# Tuning an antibody Fv against NimR

The target is the AraC/XylS-type helix-turn-helix domain of the *Escherichia coli* transcriptional regulator NimR.

Target sequence: PKIRTMVEMMAKGPVEWGALGQWAGFFAMSERNLARLIVKETGLSFRQWRQQLQLIMALQGLVKGDTVQKVAHTLGYDSTTAFITMFKKGLGQTPGRYIAR

Starting Fv: VH: DVQLQESGPSLVKPSQTLSLTCSVTGDSDTDDGWSWIRKFPGNRLEYMGYVHDDGSTRYNPSLKSRISITRDTSKNQYYLDLNSVTTEDTATYYCANGDGDYWGQGTLVTVSA VL: DIVLTQSPATLSVTPGNSVSLSCRASQSISLGLHWYQQKSHESPRLLIKYADILQSGIPSRFRGRGRGTRFRLSINSVETEDFGMYFCQQVFNNKYTFGGGTKLEIK

This is the structural model for those sequences.
Amino acid sequence: PKIRTMVEMMAKGPVEWGALGQWAGFFAMSERNLARLIVKETGLSFRQWRQQLQLIMALQGLVKGDTVQKVAHTLGYDSTTAFITMFKKGLGQTPGRYIAR
Amino acid sequence: DVQLQESGPSLVKPSQTLSLTCSVTGDSDTDDGWSWIRKFPGNRLEYMGYVHDDGSTRYNPSLKSRISITRDTSKNQYYLDLNSVTTEDTATYYCANGDGDYWGQGTLVTVSA
Amino acid sequence: DIVLTQSPATLSVTPGNSVSLSCRASQSISLGLHWYQQKSHESPRLLIKYADILQSGIPSRFRGRGRGTRFRLSINSVETEDFGMYFCQQVFNNKYTFGGGTKLEIK
């Protein structure tokens, strides 16, 4: 339920991608217990899980026609270059090449 | 499901410590934060604070010098101590899980000489 | 400190009509707002988490909206069991502040 709530909140527009502590505060949980819950339910650390969601949301934005710059900004990246590096690491090619297919 | 029930005195004299117990029954594995909330005459709610299973606490700053919330996971209970009460502390006291899904029935505590 | 202002303080409605209750935060709380109902002699009941997530067992006539500083709770076709107090609560920071409440009463 809490993991599903995080996904639902992240999907609702401008992303409130706080650190784990901010999410733990939303749920009135300790960071340690929220971290454990994420691993138990997803098999991933918070960082890994968040990255997987960011890749999914990035693909959705690119398919919708958003620019790479807009997608990076929406996901909370300070630079487009950092976003491109994450995306290429996760999907094997840059956002530009991915959407040109 | 989780069920919570408050217990303790219904009458406390001014300057004494108000001590309440919340007993938790049912499956509590998904919750690690436990709250106290009170409702004053006139229907105003005040969040008092919570305790996590690891013993860490967060308190309403207006109560910080007077409040203590503790837990005993072996008994599946947690406790409110409110020191130096006055008649302004008269309220219905509720215990709840941190996310607010489950509430006790509430217990009225009157502070009177 | 985050202050939540609920308006109106009292709202009179004939059953079958629809209403909207307002909660305004003194600063942005993103989606960190819950709505509770409390009927006479009952404990508060959580209706909506995180601005618009309807809780299990709550009738679909209840709907939450809002982000930032302005939030609303709508009730389509008010039923007699809906009368009582409604409170918003911010969960954006660890103070979990409640609003002053709106009383929904029969007209």

All structures and outcomes here are computed predictions, and none has been checked by experiment.

## The first heavy-chain loop

Trial 1 makes heavy-chain D32A/G33K in CDR-H1, numbering each chain sequentially. The starting Fv has no reliable modelled position on NimR, so what its residues touch is unknown. The pair is predicted to worsen binding, and the variant cannot be placed either. Losing an acid or replacing a flexible glycine with lysine could each be responsible.

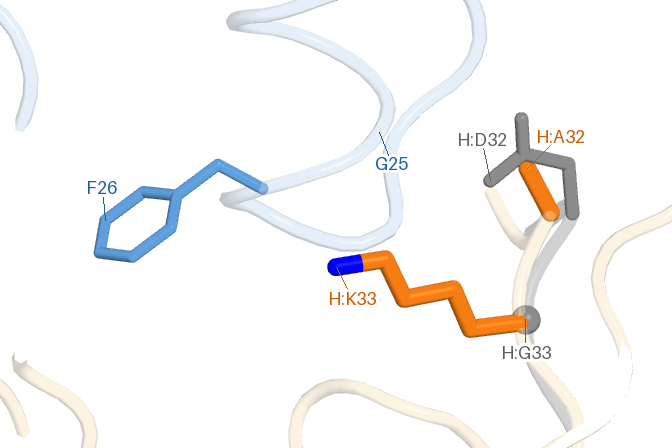
Heavy-chain D32A/G33K with target Gly25 and Phe26, the old binder overlaid on the new pose (old side chains gray, new ones orange, target residues blue). These views use one predicted model apiece and draw its polar contacts as dashes; the description keeps to bonds found in a majority of the models.

## The light-chain loops and heavy-chain CDR-H2

Trial 2 makes light-chain Y96S in CDR-L3. As a result, predicted affinity is lost, and the pose remains uncertain. Serine keeps a hydroxyl but is much shorter, so reach may matter here.

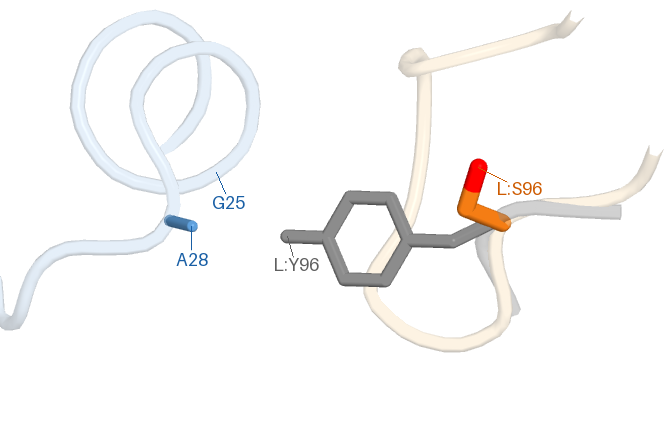
Light-chain Y96S with target Gly25 and Ala28.

Trial 3 changes the same tyrosine to a small hydrophobic residue, light-chain Y96V. This variant probably binds less strongly than the start, according to the model. There are no trustworthy contacts to inspect, but valine shares serine's short reach.

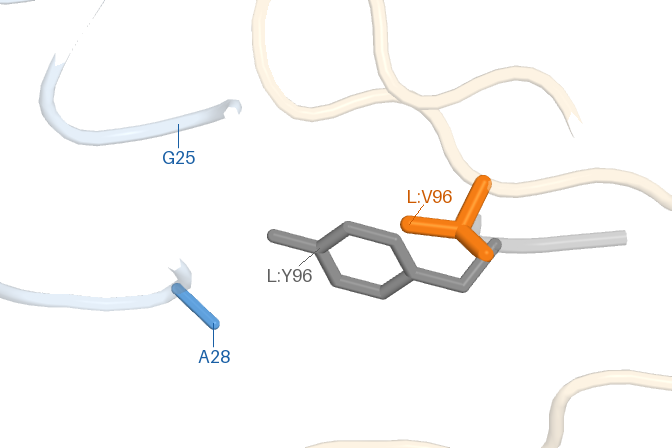
Light-chain Y96V with target Gly25 and Ala28.

For trial 4, consider light-chain Y50N/F92L, which removes an aromatic ring from both CDR-L2 and CDR-L3 and tends to worsen modelled binding. Losing flat packing surface is a plausible cost, though neither change can be singled out.

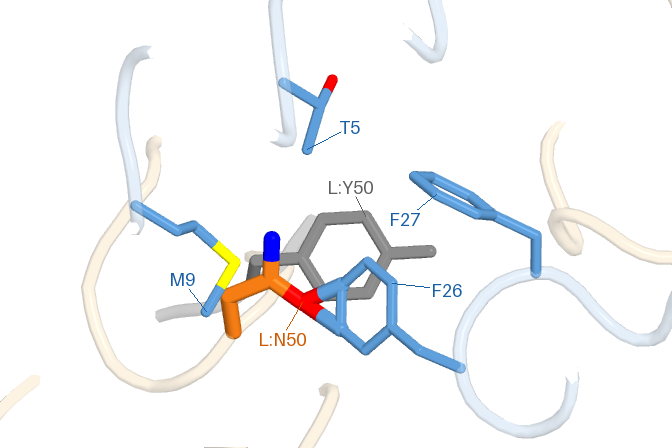
Light-chain Y50N with target Thr5, Met9, Phe26 and Phe27.

Trial 5 puts a positive charge into CDR-L1 with light-chain L31R. Computed affinity falls as a result. The position may prefer a hydrophobic side chain, but there is no dependable pose to confirm that.

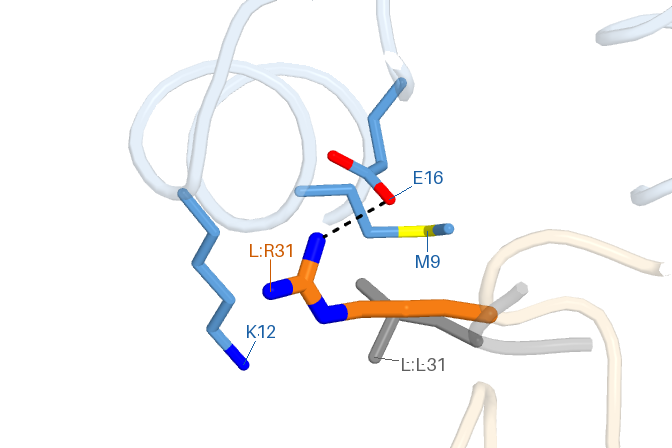
Light-chain L31R with target Met9, Lys12 and Glu16.

Trial 6 is light-chain L31M/Y96D, and this variant is expected to bind less strongly. Aspartate fits the pattern of short replacements faring poorly at position 96, although the methionine may also contribute.

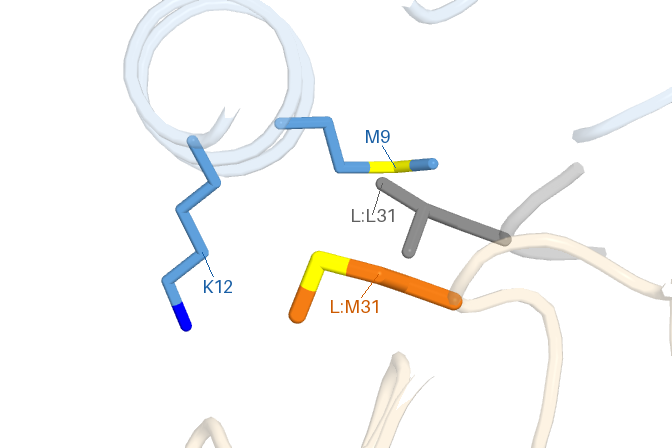
Light-chain L31M with target Met9 and Lys12.

In trial 7, consider light-chain V91D in CDR-L3, which tends to weaken predicted binding. The Fv still has no clear placement. If the valine is partly buried, a charge there would be costly.

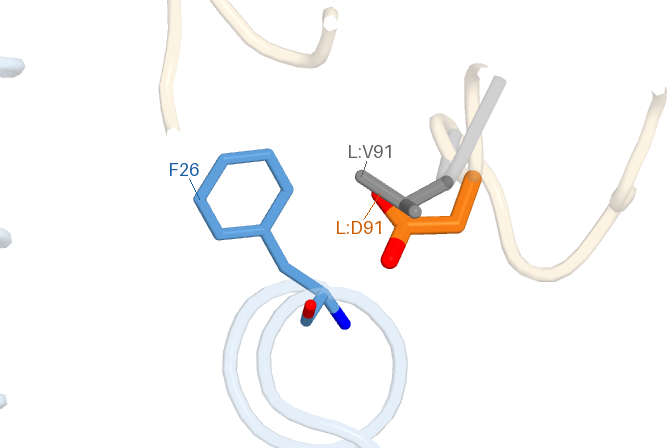
Light-chain V91D with target Phe26.

Trial 8 trades a ring for a branched side chain next door, light-chain F92I. As a result, predicted affinity is neither clearly gained nor lost, and the start remains the running best. Another hydrophobic residue seems tolerable, though two uncertain poses make this weak evidence.

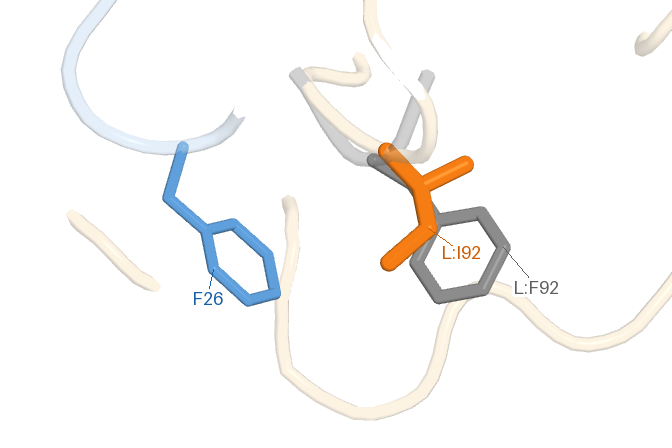
Light-chain F92I with target Phe26.

Trial 9, light-chain S30A/D52L, removes a hydroxyl from CDR-L1 and an acid from CDR-L2. The variant is predicted to bind more weakly. Either polar group may be useful, but no partner can be assigned from this comparison.

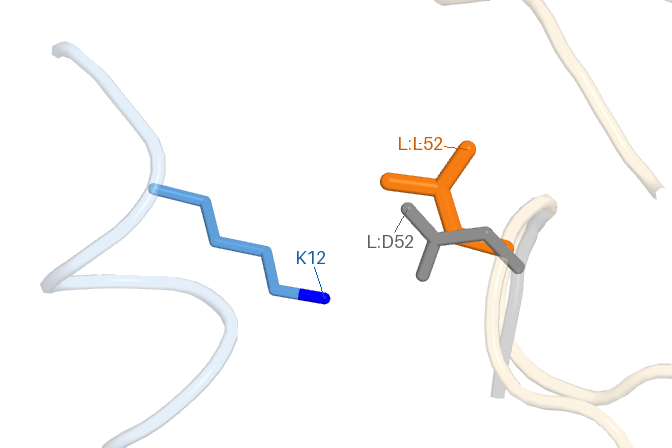
Light-chain D52L with target Lys12.

For trial 10, consider light-chain V91F, which keeps the position hydrophobic while enlarging it, and tends to worsen computed binding. Together with the aspartate result, this suggests that position 91 suits something compact and nonpolar.

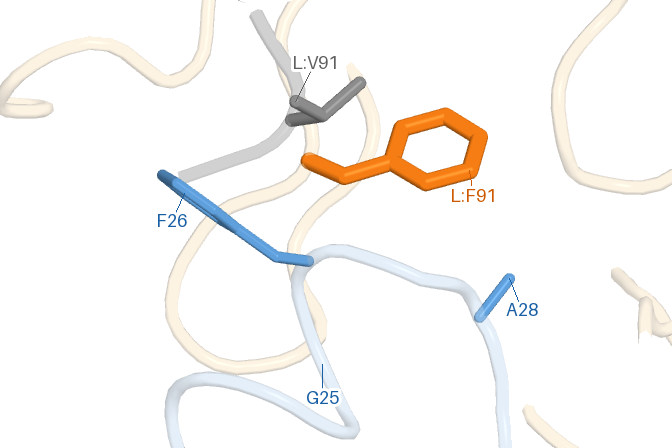
Light-chain V91F with target Gly25, Phe26 and Ala28.

Trial 11 adds a small side chain to CDR-L1 with light-chain G32S. Modelled affinity drops. No contacts are available to explain it, but the loop may need the space or backbone freedom that glycine allows.

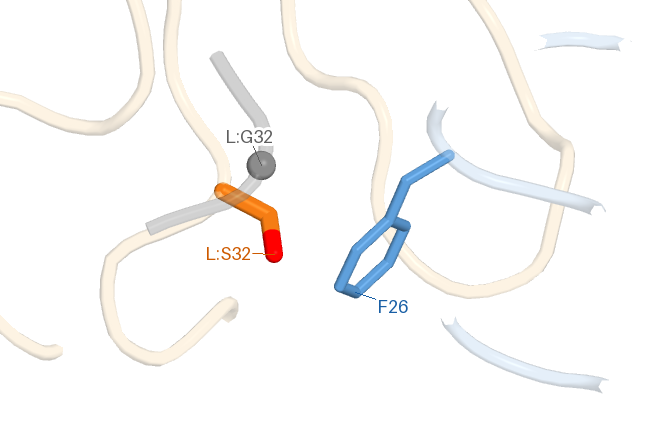
Light-chain G32S with target Phe26.

Trial 12 combines heavy-chain H52N in CDR-H2 with light-chain L31I. This variant is expected to bind less well, again without a settled pose. Each change roughly preserves polarity while altering shape, so shape may matter at one or both sites. Nothing has been carried forward so far.

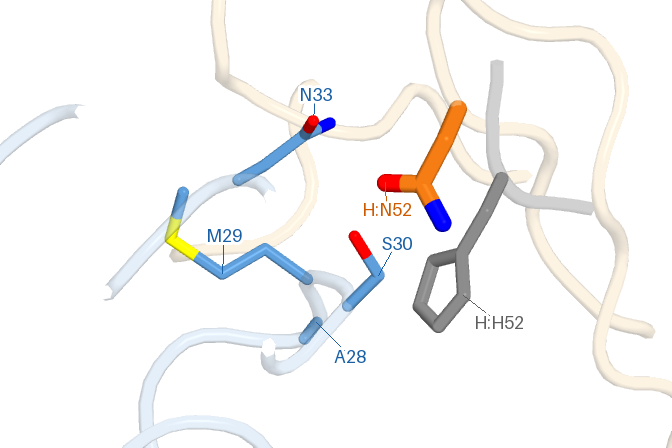
Heavy-chain H52N with target Ala28, Met29, Ser30 and Asn33.

In trial 13, consider light-chain Y96R, which replaces the CDR-L3 tyrosine, whose contacts are unknown, with a long cationic side chain. It tends to improve predicted binding and becomes the running best. The Fv now takes a well-defined position, with light-chain Arg96 hydrogen bonding to the backbone of target Gly25. Arginine carries hydrogen-bond donors on a long, flexible arm, so it can probably reach a carbonyl that serine, valine and aspartate cannot serve and that rigid tyrosine may approach poorly.

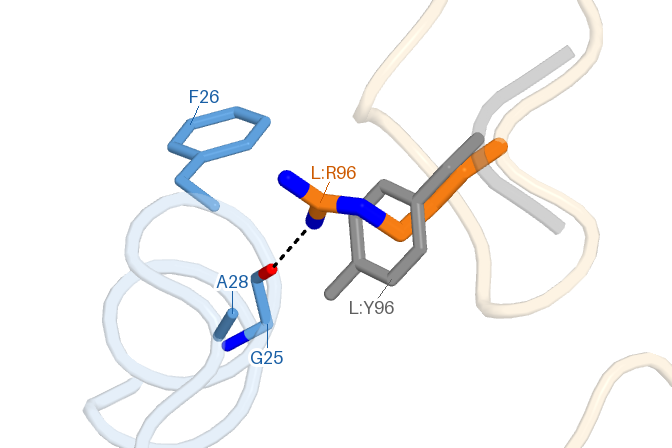
Light-chain Y96R with target Gly25, Phe26 and Ala28.

## Around target Lys2, Phe26 and Ala28

Trial 14 adds heavy-chain Y50F/D99Y to the running best. Heavy-chain Tyr50 in CDR-H2 rests against target Ala28, while heavy-chain Asp99 in CDR-H3 forms a salt bridge with target Lys2. As a result of the pair, predicted affinity is lost, and the pose becomes uncertain again. Removing the charge partner of Lys2 is the likelier cause, but the trial does not separate it from losing the tyrosine hydroxyl.

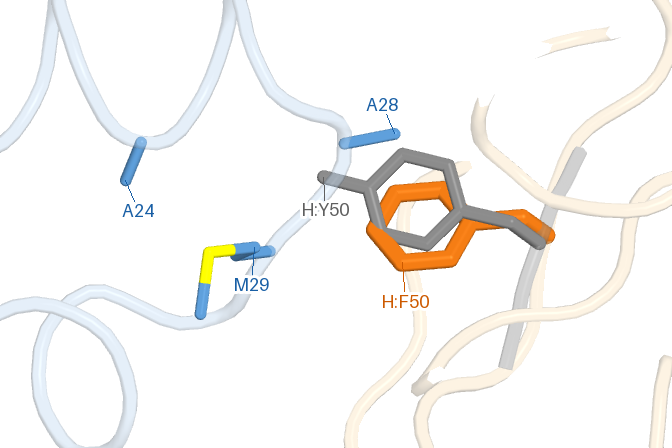
Heavy-chain Y50F with target Ala24, Ala28 and Met29.

Trial 15 makes light-chain L31I/F92L. Light-chain Leu31 lies against target Met9 and Lys12. Light-chain Phe92 contacts target Gln22 and Phe26, and its backbone hydrogen bonds to Gln22. The variant is predicted to bind less strongly and no longer docks reliably. Earlier branching at 31 or a missing ring at 92 could spoil the fit. Both changes have appeared in other unfavorable pairs, but neither has been tried alone.

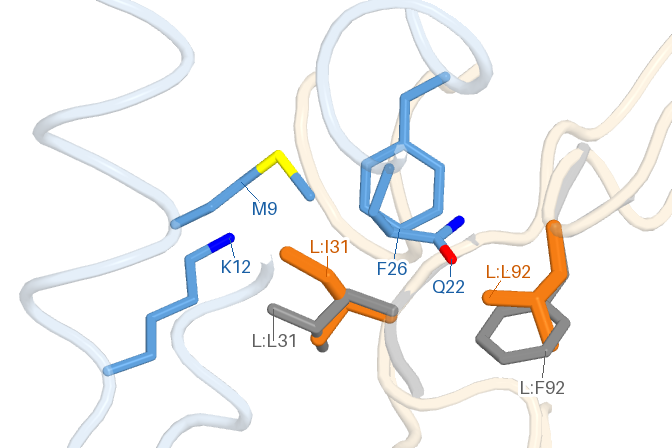
Light-chain L31I/F92L overlaid on the earlier design's pose, with target Met9, Lys12, Gln22 and Phe26.

For trial 16, consider heavy-chain Y50G, which removes the whole side chain that rests on target Ala28. It tends to improve modelled binding and joins light-chain Y96R in the running best. The glycine makes no consistent target contact, and the backbone hydrogen bond from heavy-chain Thr30 to target Lys2 disappears, so the contacts do not explain the gain. Relief of crowding around the ring is one possibility.

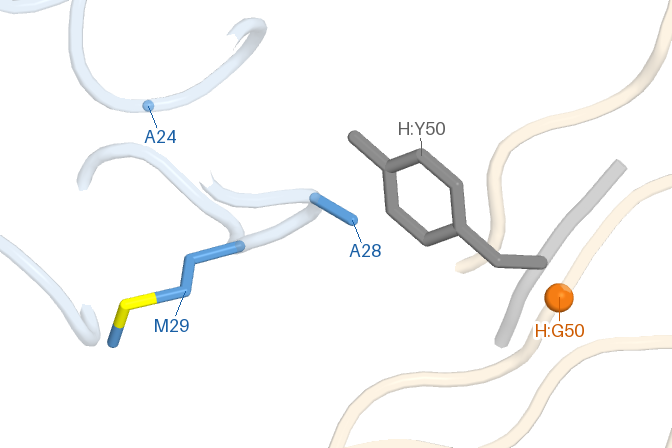
Heavy-chain Y50G with target Ala24, Ala28 and Met29.

## Along the target's first helix

Trial 17 pairs heavy-chain D99E with light-chain I53M in CDR-L2. The aspartate holds the salt bridge to target Lys2, while the isoleucine only grazes target Thr5, Glu8 and Lys12. As a result of these changes, predicted affinity is gained, and both are kept.

Heavy-chain Glu99 preserves the salt bridge and also touches target Phe27. Light-chain Met53 settles against target Thr5 and Glu8, and the hydrogen bond between the heavy-chain Thr30 backbone and target Lys2 returns. Both changes add reach while keeping the same kind of chemistry, which may close small gaps, though their contributions cannot be separated.

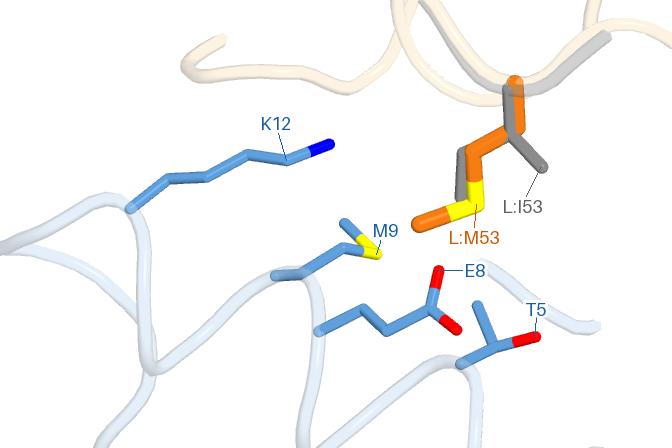
Light-chain I53M with target Thr5, Glu8, Met9 and Lys12.

## The whole interface

The best design overall carries heavy-chain Y50G/D99E and light-chain I53M/Y96R. It is predicted to bind far better than the start, with a confidently modelled interface.

Final Fv: VH: DVQLQESGPSLVKPSQTLSLTCSVTGDSDTDDGWSWIRKFPGNRLEYMGGVHDDGSTRYNPSLKSRISITRDTSKNQYYLDLNSVTTEDTATYYCANGEGDYWGQGTLVTVSA VL: DIVLTQSPATLSVTPGNSVSLSCRASQSISLGLHWYQQKSHESPRLLIKYADMLQSGIPSRFRGRGRGTRFRLSINSVETEDFGMYFCQQVFNNKRTFGGGTKLEIK

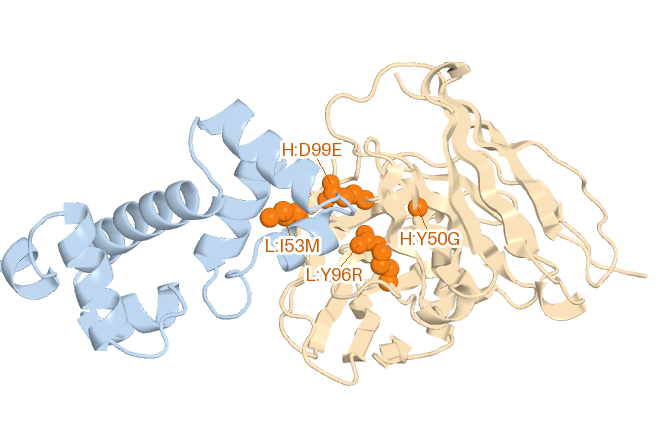
The final complex, with the target pale blue, the binder pale orange and side chains that differ from the start as orange spheres.

The predictions favor two long, charged side chains: arginine at light-chain 96 to donate a hydrogen bond to the target Gly25 backbone, and glutamate at heavy-chain 99 to pair with target Lys2. The arginine has the cleaner evidence, since that change alone yields a defined pose. At heavy-chain 50, glycine is favored over tyrosine.

Most of the modelled hydrophobic packing comes from the light chain. Its aromatic Tyr50 covers target Thr5, Met9, Phe26 and Phe27 and hydrogen bonds to the Phe26 backbone. Light-chain Leu31, Met53 and Phe92 extend that patch, so nonpolar side chains appear to suit those positions.

Polar contacts complete the interface, although none of these is tested alone. Light-chain Ser30 bonds to target Glu16, while light-chain Asp52 and framework Arg67 engage the charge and backbone of target Lys12, respectively. Heavy-chain Asp32, His52, Asp54 and Arg58 form hydrogen bonds across target Ala28, Met29, Ser30 and Asn33, and heavy-chain Thr30 meets target Pro1 and Lys2.

In the light chain, the predictions argue against short residues at 96, an acid or a large ring at 91, arginine at 31 and serine in place of Gly32. With less certainty, because the evidence comes from paired changes, they favor keeping the acids at heavy-chain 32 and 99 and light-chain 52, along with the rings of heavy-chain His52 and light-chain Tyr50.